Student: The target is a DUF2283 domain-containing protein, or possibly one domain of it: MENESCKFSYNEIDDSLIVSCKKDDENVKERFNLGNFIFNLTGRGKIVGIQILNASEVLTDYNLNSNILSELKNVNLNITKKEGLLGVALILTFQNQQGKISIPLMNLNHPIIK

The starting design is a minibinder of 69 residues: SLLQKMYEEHEKQIKDLIRKAKTEEDAKVAKNFLILFEIEFKAAEGNPKEMKRVLKEAAFLIRVMRELQ

Backbone model:
Amino acid sequence: MENESCKFSYNEIDDSLIVSCKKDDENVKERFNLGNFIFNLTGRGKIVGIQILNASEVLTDYNLNSNILSELKNVNLNITKKEGLLGVALILTFQNQQGKISIPLMNLNHPIIK
Amino acid sequence: SLLQKMYEEHEKQIKDLIRKAKTEEDAKVAKNFLILFEIEFKAAEGNPKEMKRVLKEAAFLIRVMRELQ
């Protein structure tokens, strides 16, 4: 389910945020890189996790203060179908605020088309 | 060629997503996906590295969308 609260871990040494929404009986069978995002999929194609590389820079790109990563309390992962386009939204809950990272899946940062 | 055959197989799978869509929103998403896929593959023609990338990204989206429907 895409709205479940997820486990998360931030590694300050390599600046990576790992988010797992995987149930105990599910297995990651595929990983797909899209820029700074690595999506974890089951064999059926369910997105069950995401790794964010350069997480402090990514947060800044989404107008979030990167210093609040230590204040992260909860992460939810949603699949979105906004305006006929598929995407992934991460809802980040911090001590005093909530942030959102919206990742378009259909505008795959193709340099010619974008 | 192998890449062209993969394109045709992916195109067929995306058209199948459109046909099997249970909501207007899902059909709209799948139709938009087909349009983008055709544009991106045509733009990549003549560049096997880019053609492979477009096909790999399409395969990912096909699997995700198939699961969501």

How does it sit on the target?

Tutor: All structures and outcomes here are computed, not measured. On binder helix 3, F60, L61, V64 and L68 cover a hydrophobic patch that includes the target's F32, F39, L41, I47, I79, L86 and L105. Beside them, binder R63 and E67 form salt bridges with target E30 and R44. On helix 2, E25 and D26 meet target K81, while K28, V29 and N32 gather around target G84.

Student: With that as the reference, what does V54Y/V64H do?

Tutor: Binder V54 has no stable contact, and V64 rests against target I47. The mutant underperforms badly in silico, and its placement is too uncertain to read contacts. A polar histidine may suit the hydrophobic patch poorly, but either edit could be responsible.

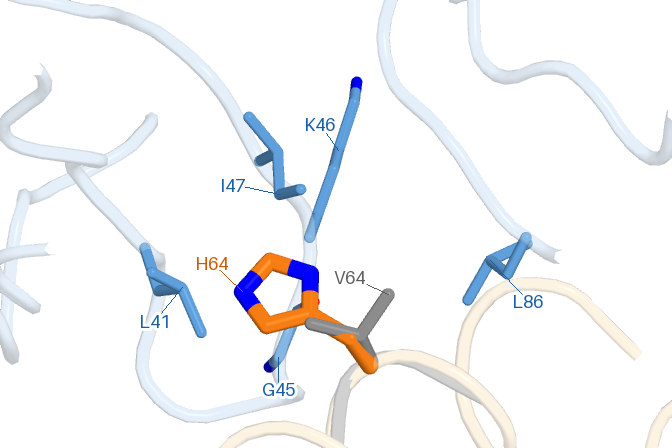
V64H is overlaid on the reference pose near target L41, I47 and L86, with the old side chain gray, the new one orange and target residues blue. In every panel, a dashed line is a polar contact in that particular model; a bond that most other predictions lack is treated as absent in the text.

Student: What about E40K/F60G?

Tutor: Binder E40 grazes target H110, while F60 lies against target F32, F39 and L41. This pair underperforms in silico. K40 finds no lasting partner, and G60 only brushes target L41. Losing the aromatic ring is the likely cost, though that edit is not isolated.

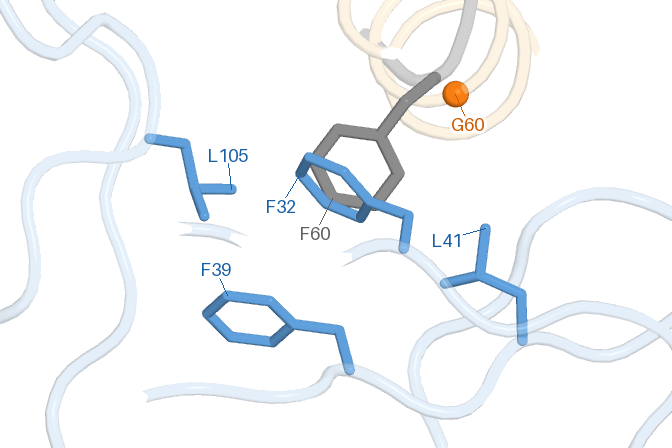
F60G is shown with target F32, F39, L41 and L105.

Student: And A43V?

Tutor: A43, on binder helix 2, makes no regular contact with the target. The mutant is about level with the reference in silico. Valine makes none either, which probably explains it.

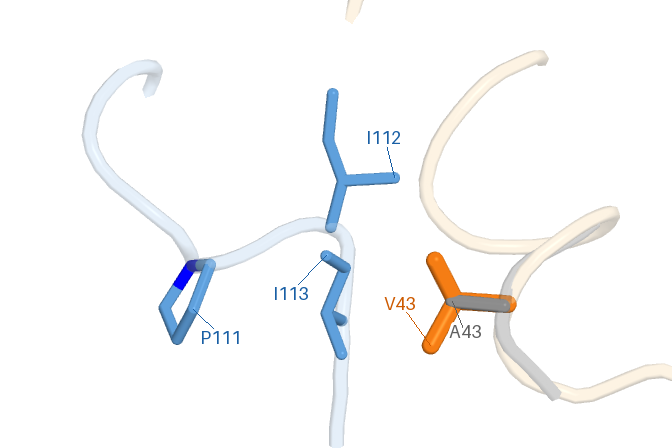
A43V is shown with target P111, I112 and I113.

Student: How does E25Q/E40D fare?

Tutor: Binder E25 leans on target K81, and E40 just reaches target H110. In silico, little changes. Q25 keeps its contact and D40 hydrogen-bonds to H110, but that bond brings no evident benefit, so neither edit is kept.

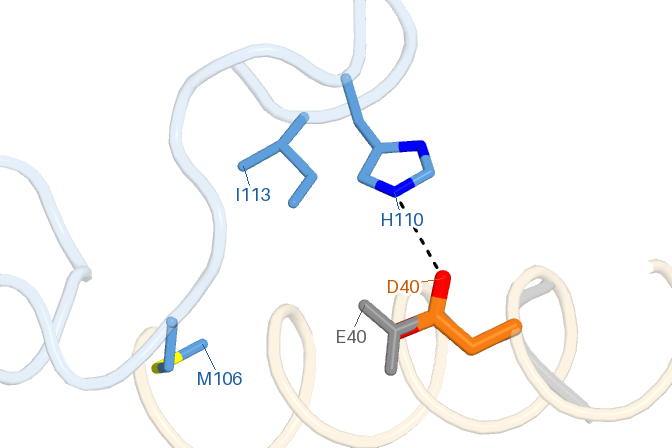
E40D appears with target M106, H110 and I113.

Student: What happens with D26V/R63G?

Tutor: Binder D26 forms a salt bridge with target K81. R63 forms one with target E30 and hydrogen-bonds to the backbone of target T42 and G43. The mutant underperforms by a wide margin in silico and has no reliable pose. Removing both charge pairs plausibly explains this, although their shares are unknown.

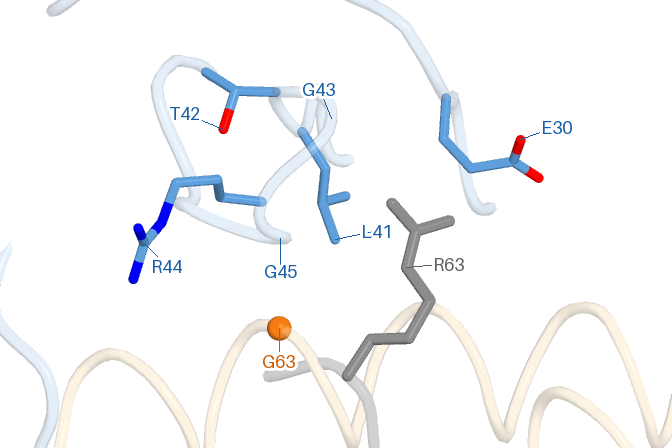
R63G is shown with target E30, T42 and G43.

Student: What about the charge reversal R53E?

Tutor: R53, on binder helix 3, has no settled partner. The mutant roughly matches the reference in silico. E53 has none either, so charge here seems to matter little in this design.

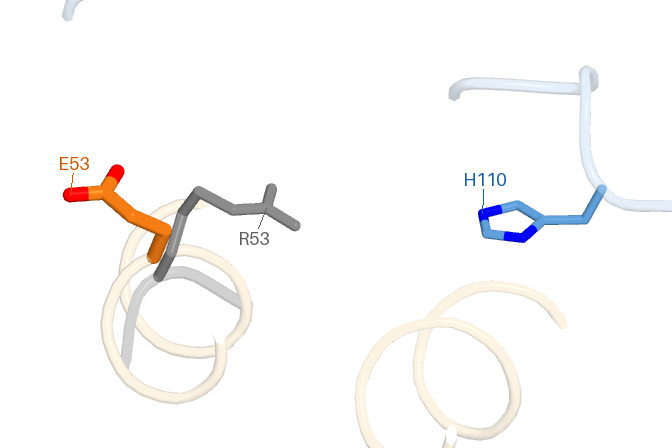
R53E appears with target H110.

Student: And V29A?

Tutor: Binder V29 sits against the target loop at G84. In silico, alanine underperforms heavily. It still touches G84, but binder E25 loses contact with target K81. Since glycine has no side chain, the binder may need to supply the bulk that fills this space.

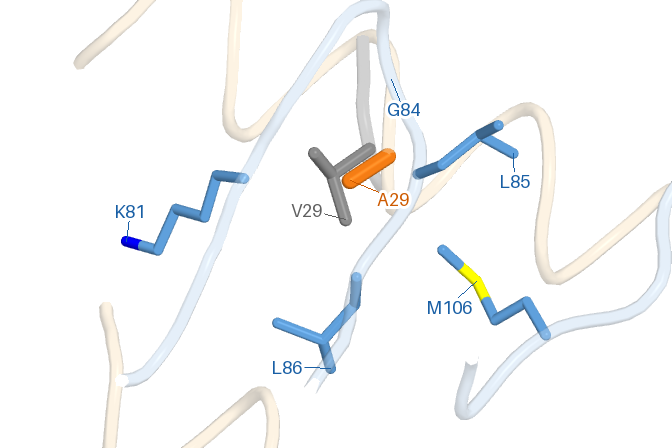
V29A is shown with target K81, G84, L85 and M106.

Student: What does V54I/V64F do?

Tutor: Binder V54 lacks a consistent contact, and V64 touches target I47. The combination underperforms in silico. I54 remains unengaged, while F64 reaches target I47, I79, L86 and L105. Those added contacts do not explain the decline; perhaps the ring crowds a space suited to valine.

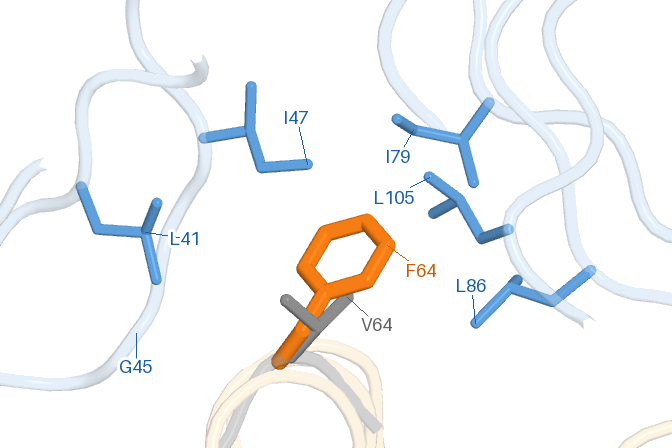
V64F appears among target I47, I79, L86 and L105.

Student: How about L36F?

Tutor: L36, on binder helix 2, lies against target M106. The result in silico is essentially a tie. The ring adds contacts with target L85 and L108, but leucine apparently does enough already.

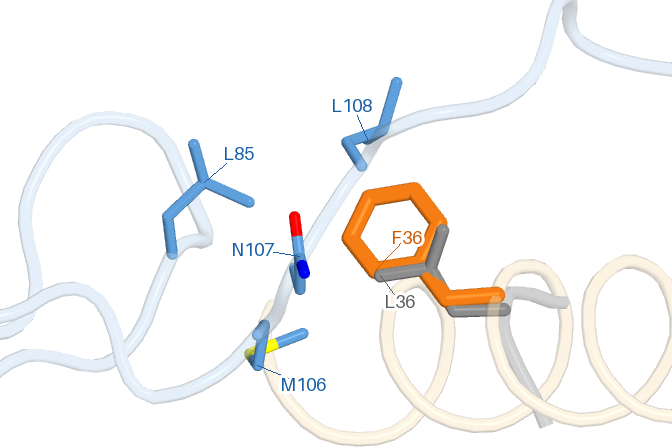
L36F is shown with target L85, M106 and L108.

Student: And F33L, on the same helix?

Tutor: Binder F33 only skims target M106. The mutant performs much like the reference in silico. Leucine skims it too, suggesting that the ring contributes little here.

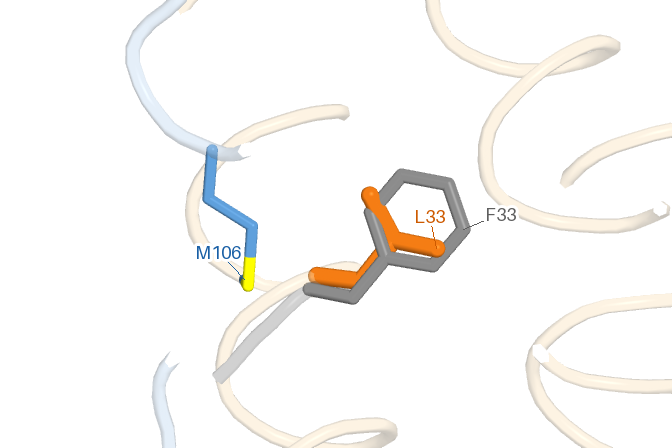
F33L appears with target M106.

Student: What comes of E67L?

Tutor: Binder E67 lies along target R44, G45 and K46, with a salt bridge to R44. Leucine greatly underperforms in silico. Of those contacts it retains only K46. This positively charged loop probably favors an acidic partner, which a hydrocarbon side chain cannot replace.

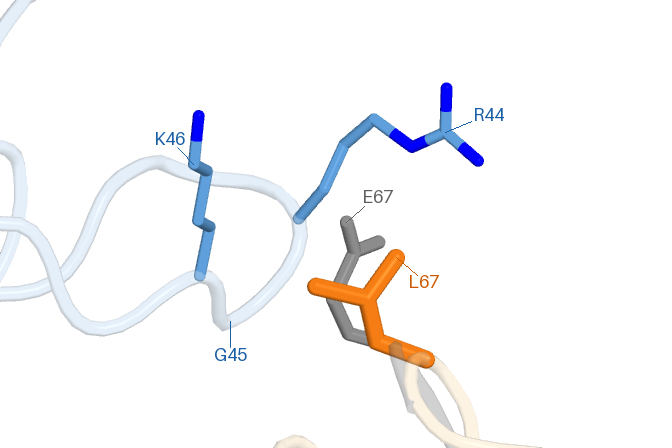
E67L is shown with target R44, G45 and K46.

Student: And L61N?

Tutor: Binder L61 rests on target L105. The mutant underperforms in silico. Asparagine gains a hydrogen bond to the L105 backbone, but that presumably does not repay the loss of hydrophobic packing and the cost of taking an amide out of water.

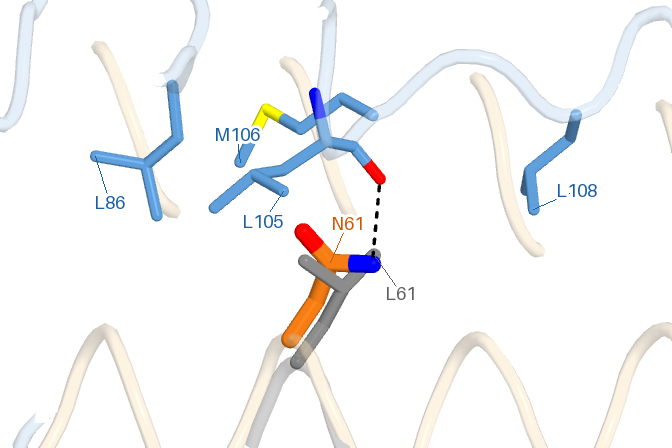
L61N appears with target L86, L105, M106 and L108.

Student: What about E25D/V29H?

Tutor: Binder E25 touches target K81, and V29 touches target G84. In silico, this mutant underperforms severely. The shorter D25 loses its contact, while H29 hydrogen-bonds to target K81 and meets G84 and L108. Histidine may be too polar or awkwardly shaped for this spot, but E25D could also contribute.

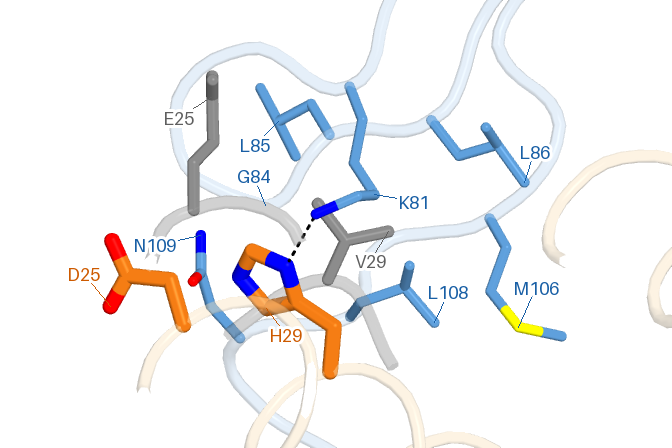
V29H and E25D are shown with target K81, G84 and L108.

Student: How does V29I/L68Q fare?

Tutor: Binder V29 meets target G84, and L68, near the end of helix 3, meets target I79 and L86. The mutant outperforms the starting design in silico and becomes the reference, carrying both edits forward. I29 spans target K81, G84, L85 and M106. Q68 keeps target I79 and gains a backbone hydrogen bond with K81. Fuller nonpolar packing at position 29 would fit the alanine and histidine results, but neither edit can be credited alone.

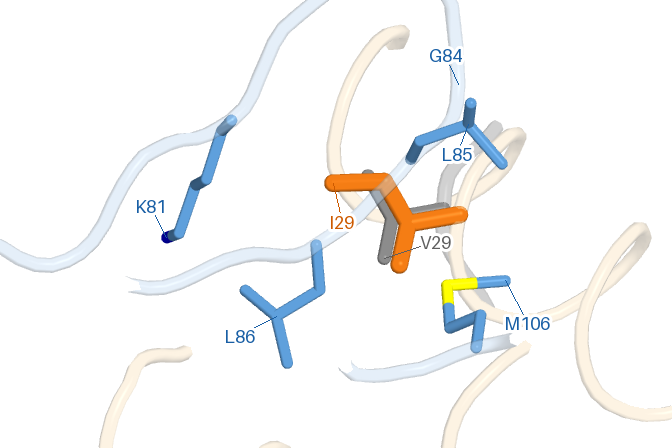
V29I appears with target K81, G84, L85 and M106.

Student: From that reference, what does E57P/E67R do?

Tutor: Binder E57 touches target F32 and L108, and E67 still pairs with target R44. The mutant underperforms in silico. P57 contacts target L34 and L108, while R67 loses the salt bridge and puts positive charge near target K46. Repulsion is a plausible cause, as is proline disturbing helix 3.

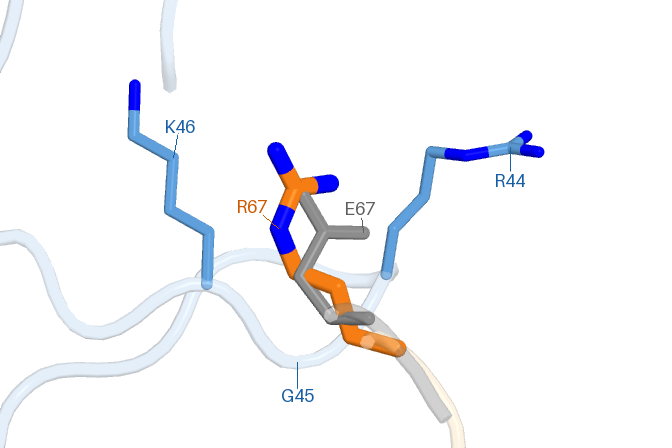
E67R is shown with target R44, G45 and K46.

Student: And E25Q/R53M?

Tutor: In this reference, binder E25 hydrogen-bonds to the backbone of target E83 and G84, while R53 has no persistent contact. The pair underperforms sharply in silico. Q25 shifts to target K81 and bonds to its backbone, and M53 stays unengaged. Losing the original bonds may matter, yet E25Q was tolerated alongside E40D earlier, so the contacts leave the size of this drop unexplained.

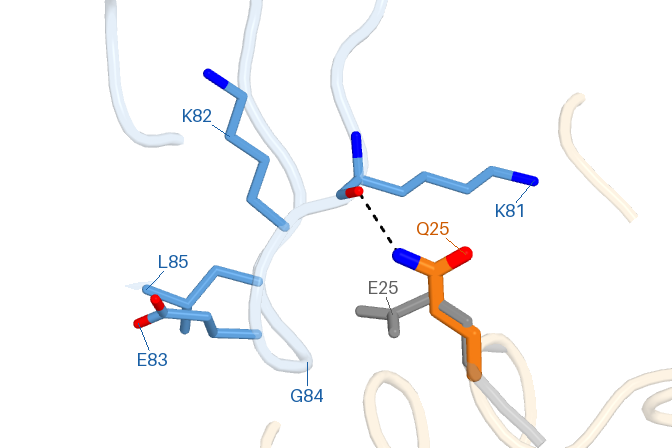
E25Q appears with target K81, E83 and G84.

Student: What happens with R63Y?

Tutor: Binder R63 pairs with target E30 and bonds to the backbone of target T42 and G43. Tyrosine underperforms in silico. It lies against target E30, L41 and G45 without those polar interactions. As with the glycine variant, the missing positive charge is a likely factor.

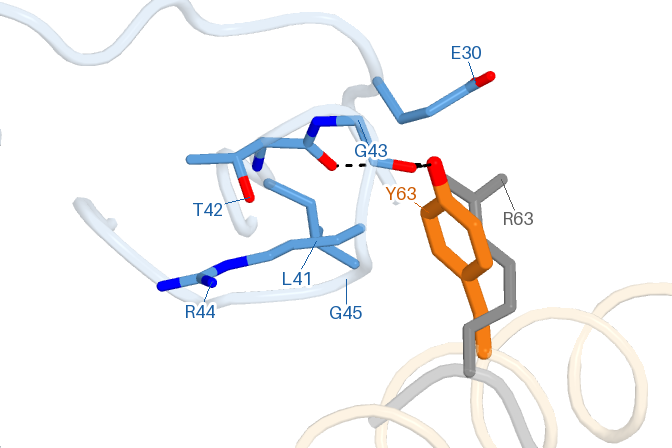
R63Y is shown with target E30, L41, T42, G43 and G45.

Student: How about E57H?

Tutor: Binder E57 rests against target F32 and L108. In silico, the mutant outperforms the reference and takes its place. H57 keeps both contacts and adds a hydrogen bond to the backbone of target L105, which may explain the gain. Binder R63 loses its bonds to target T42 and G43, suggesting that they matter less than its salt bridge.

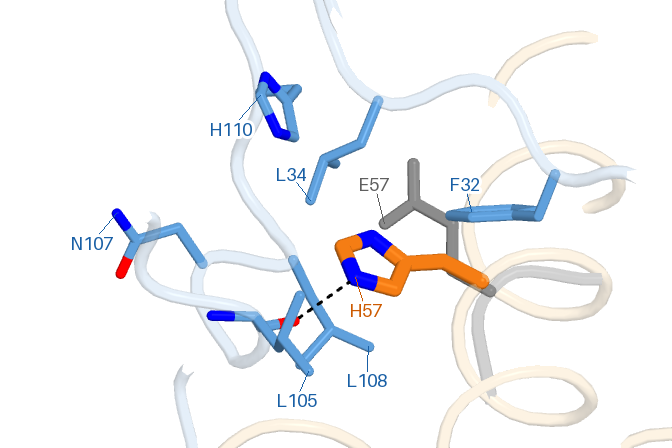
E57H appears with target F32, L105 and L108.

Student: And E25R/L61E?

Tutor: Binder E25 now only brushes target K81 and K82, while L61 nestles against target L105, M106 and L108. The mutant underperforms drastically in silico, with no trustworthy pose. Glutamate would put a charge in a hydrophobic patch, and arginine would approach the target's lysines. Either could be the cause.

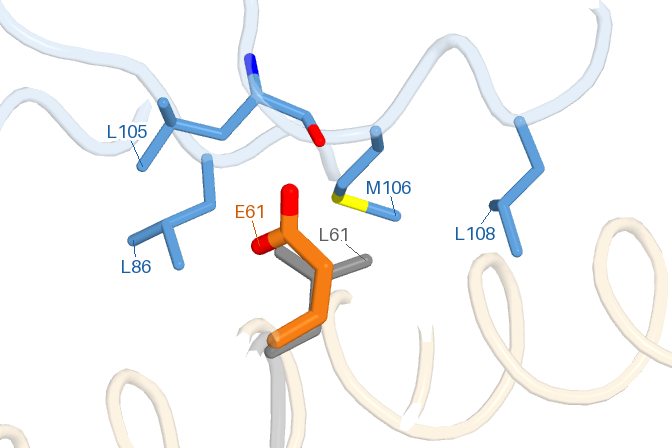
L61E is overlaid on the reference pose near target L86, L105, M106 and L108.

Student: Which design is best overall?

Tutor: The one carrying V29I/E57H/Q68 in place of the original residues, that is, V29I/E57H/L68Q. It far outperforms the start in silico, with a confidently predicted interface. Its sequence is: SLLQKMYEEHEKQIKDLIRKAKTEEDAKIAKNFLILFEIEFKAAEGNPKEMKRVLKHAAFLIRVMREQQ

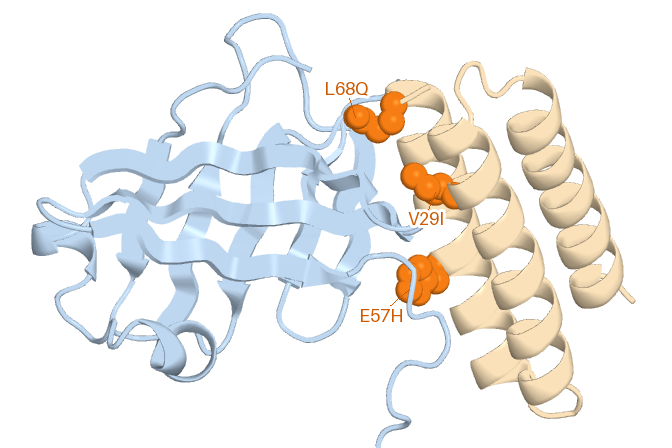
The whole final complex shows the target in pale blue and the binder in pale orange, with the V29I/E57H/L68Q side chains as orange spheres.

Student: So what does this target want from a binder?

Tutor: The predictions favor a hydrophobic center on binder helix 3: an aromatic F60 against target F32, F39 and L41, a nonpolar L61 against target L105, and a compact V64 against target I47. Around it they favor complementary charges, with binder R63 facing target E30, E67 facing target R44 and, less certainly, D26 facing target K81.

They also favor histidine at binder position 57, where it combines packing with a backbone hydrogen bond. Isoleucine at 29, against the target's G84 loop, is favored together with glutamine at 68. Binder positions 33, 36 and 43 tolerate the substitutions tried.

The predictions argue against shrinking binder residue 29, making 61 polar, or removing the charge at 63 or 67. Paired edits also warn against glycine at 60 and rings at 64. Extra contacts alone do not ensure better predicted binding: the side chain's size and chemistry need to suit the patch it meets.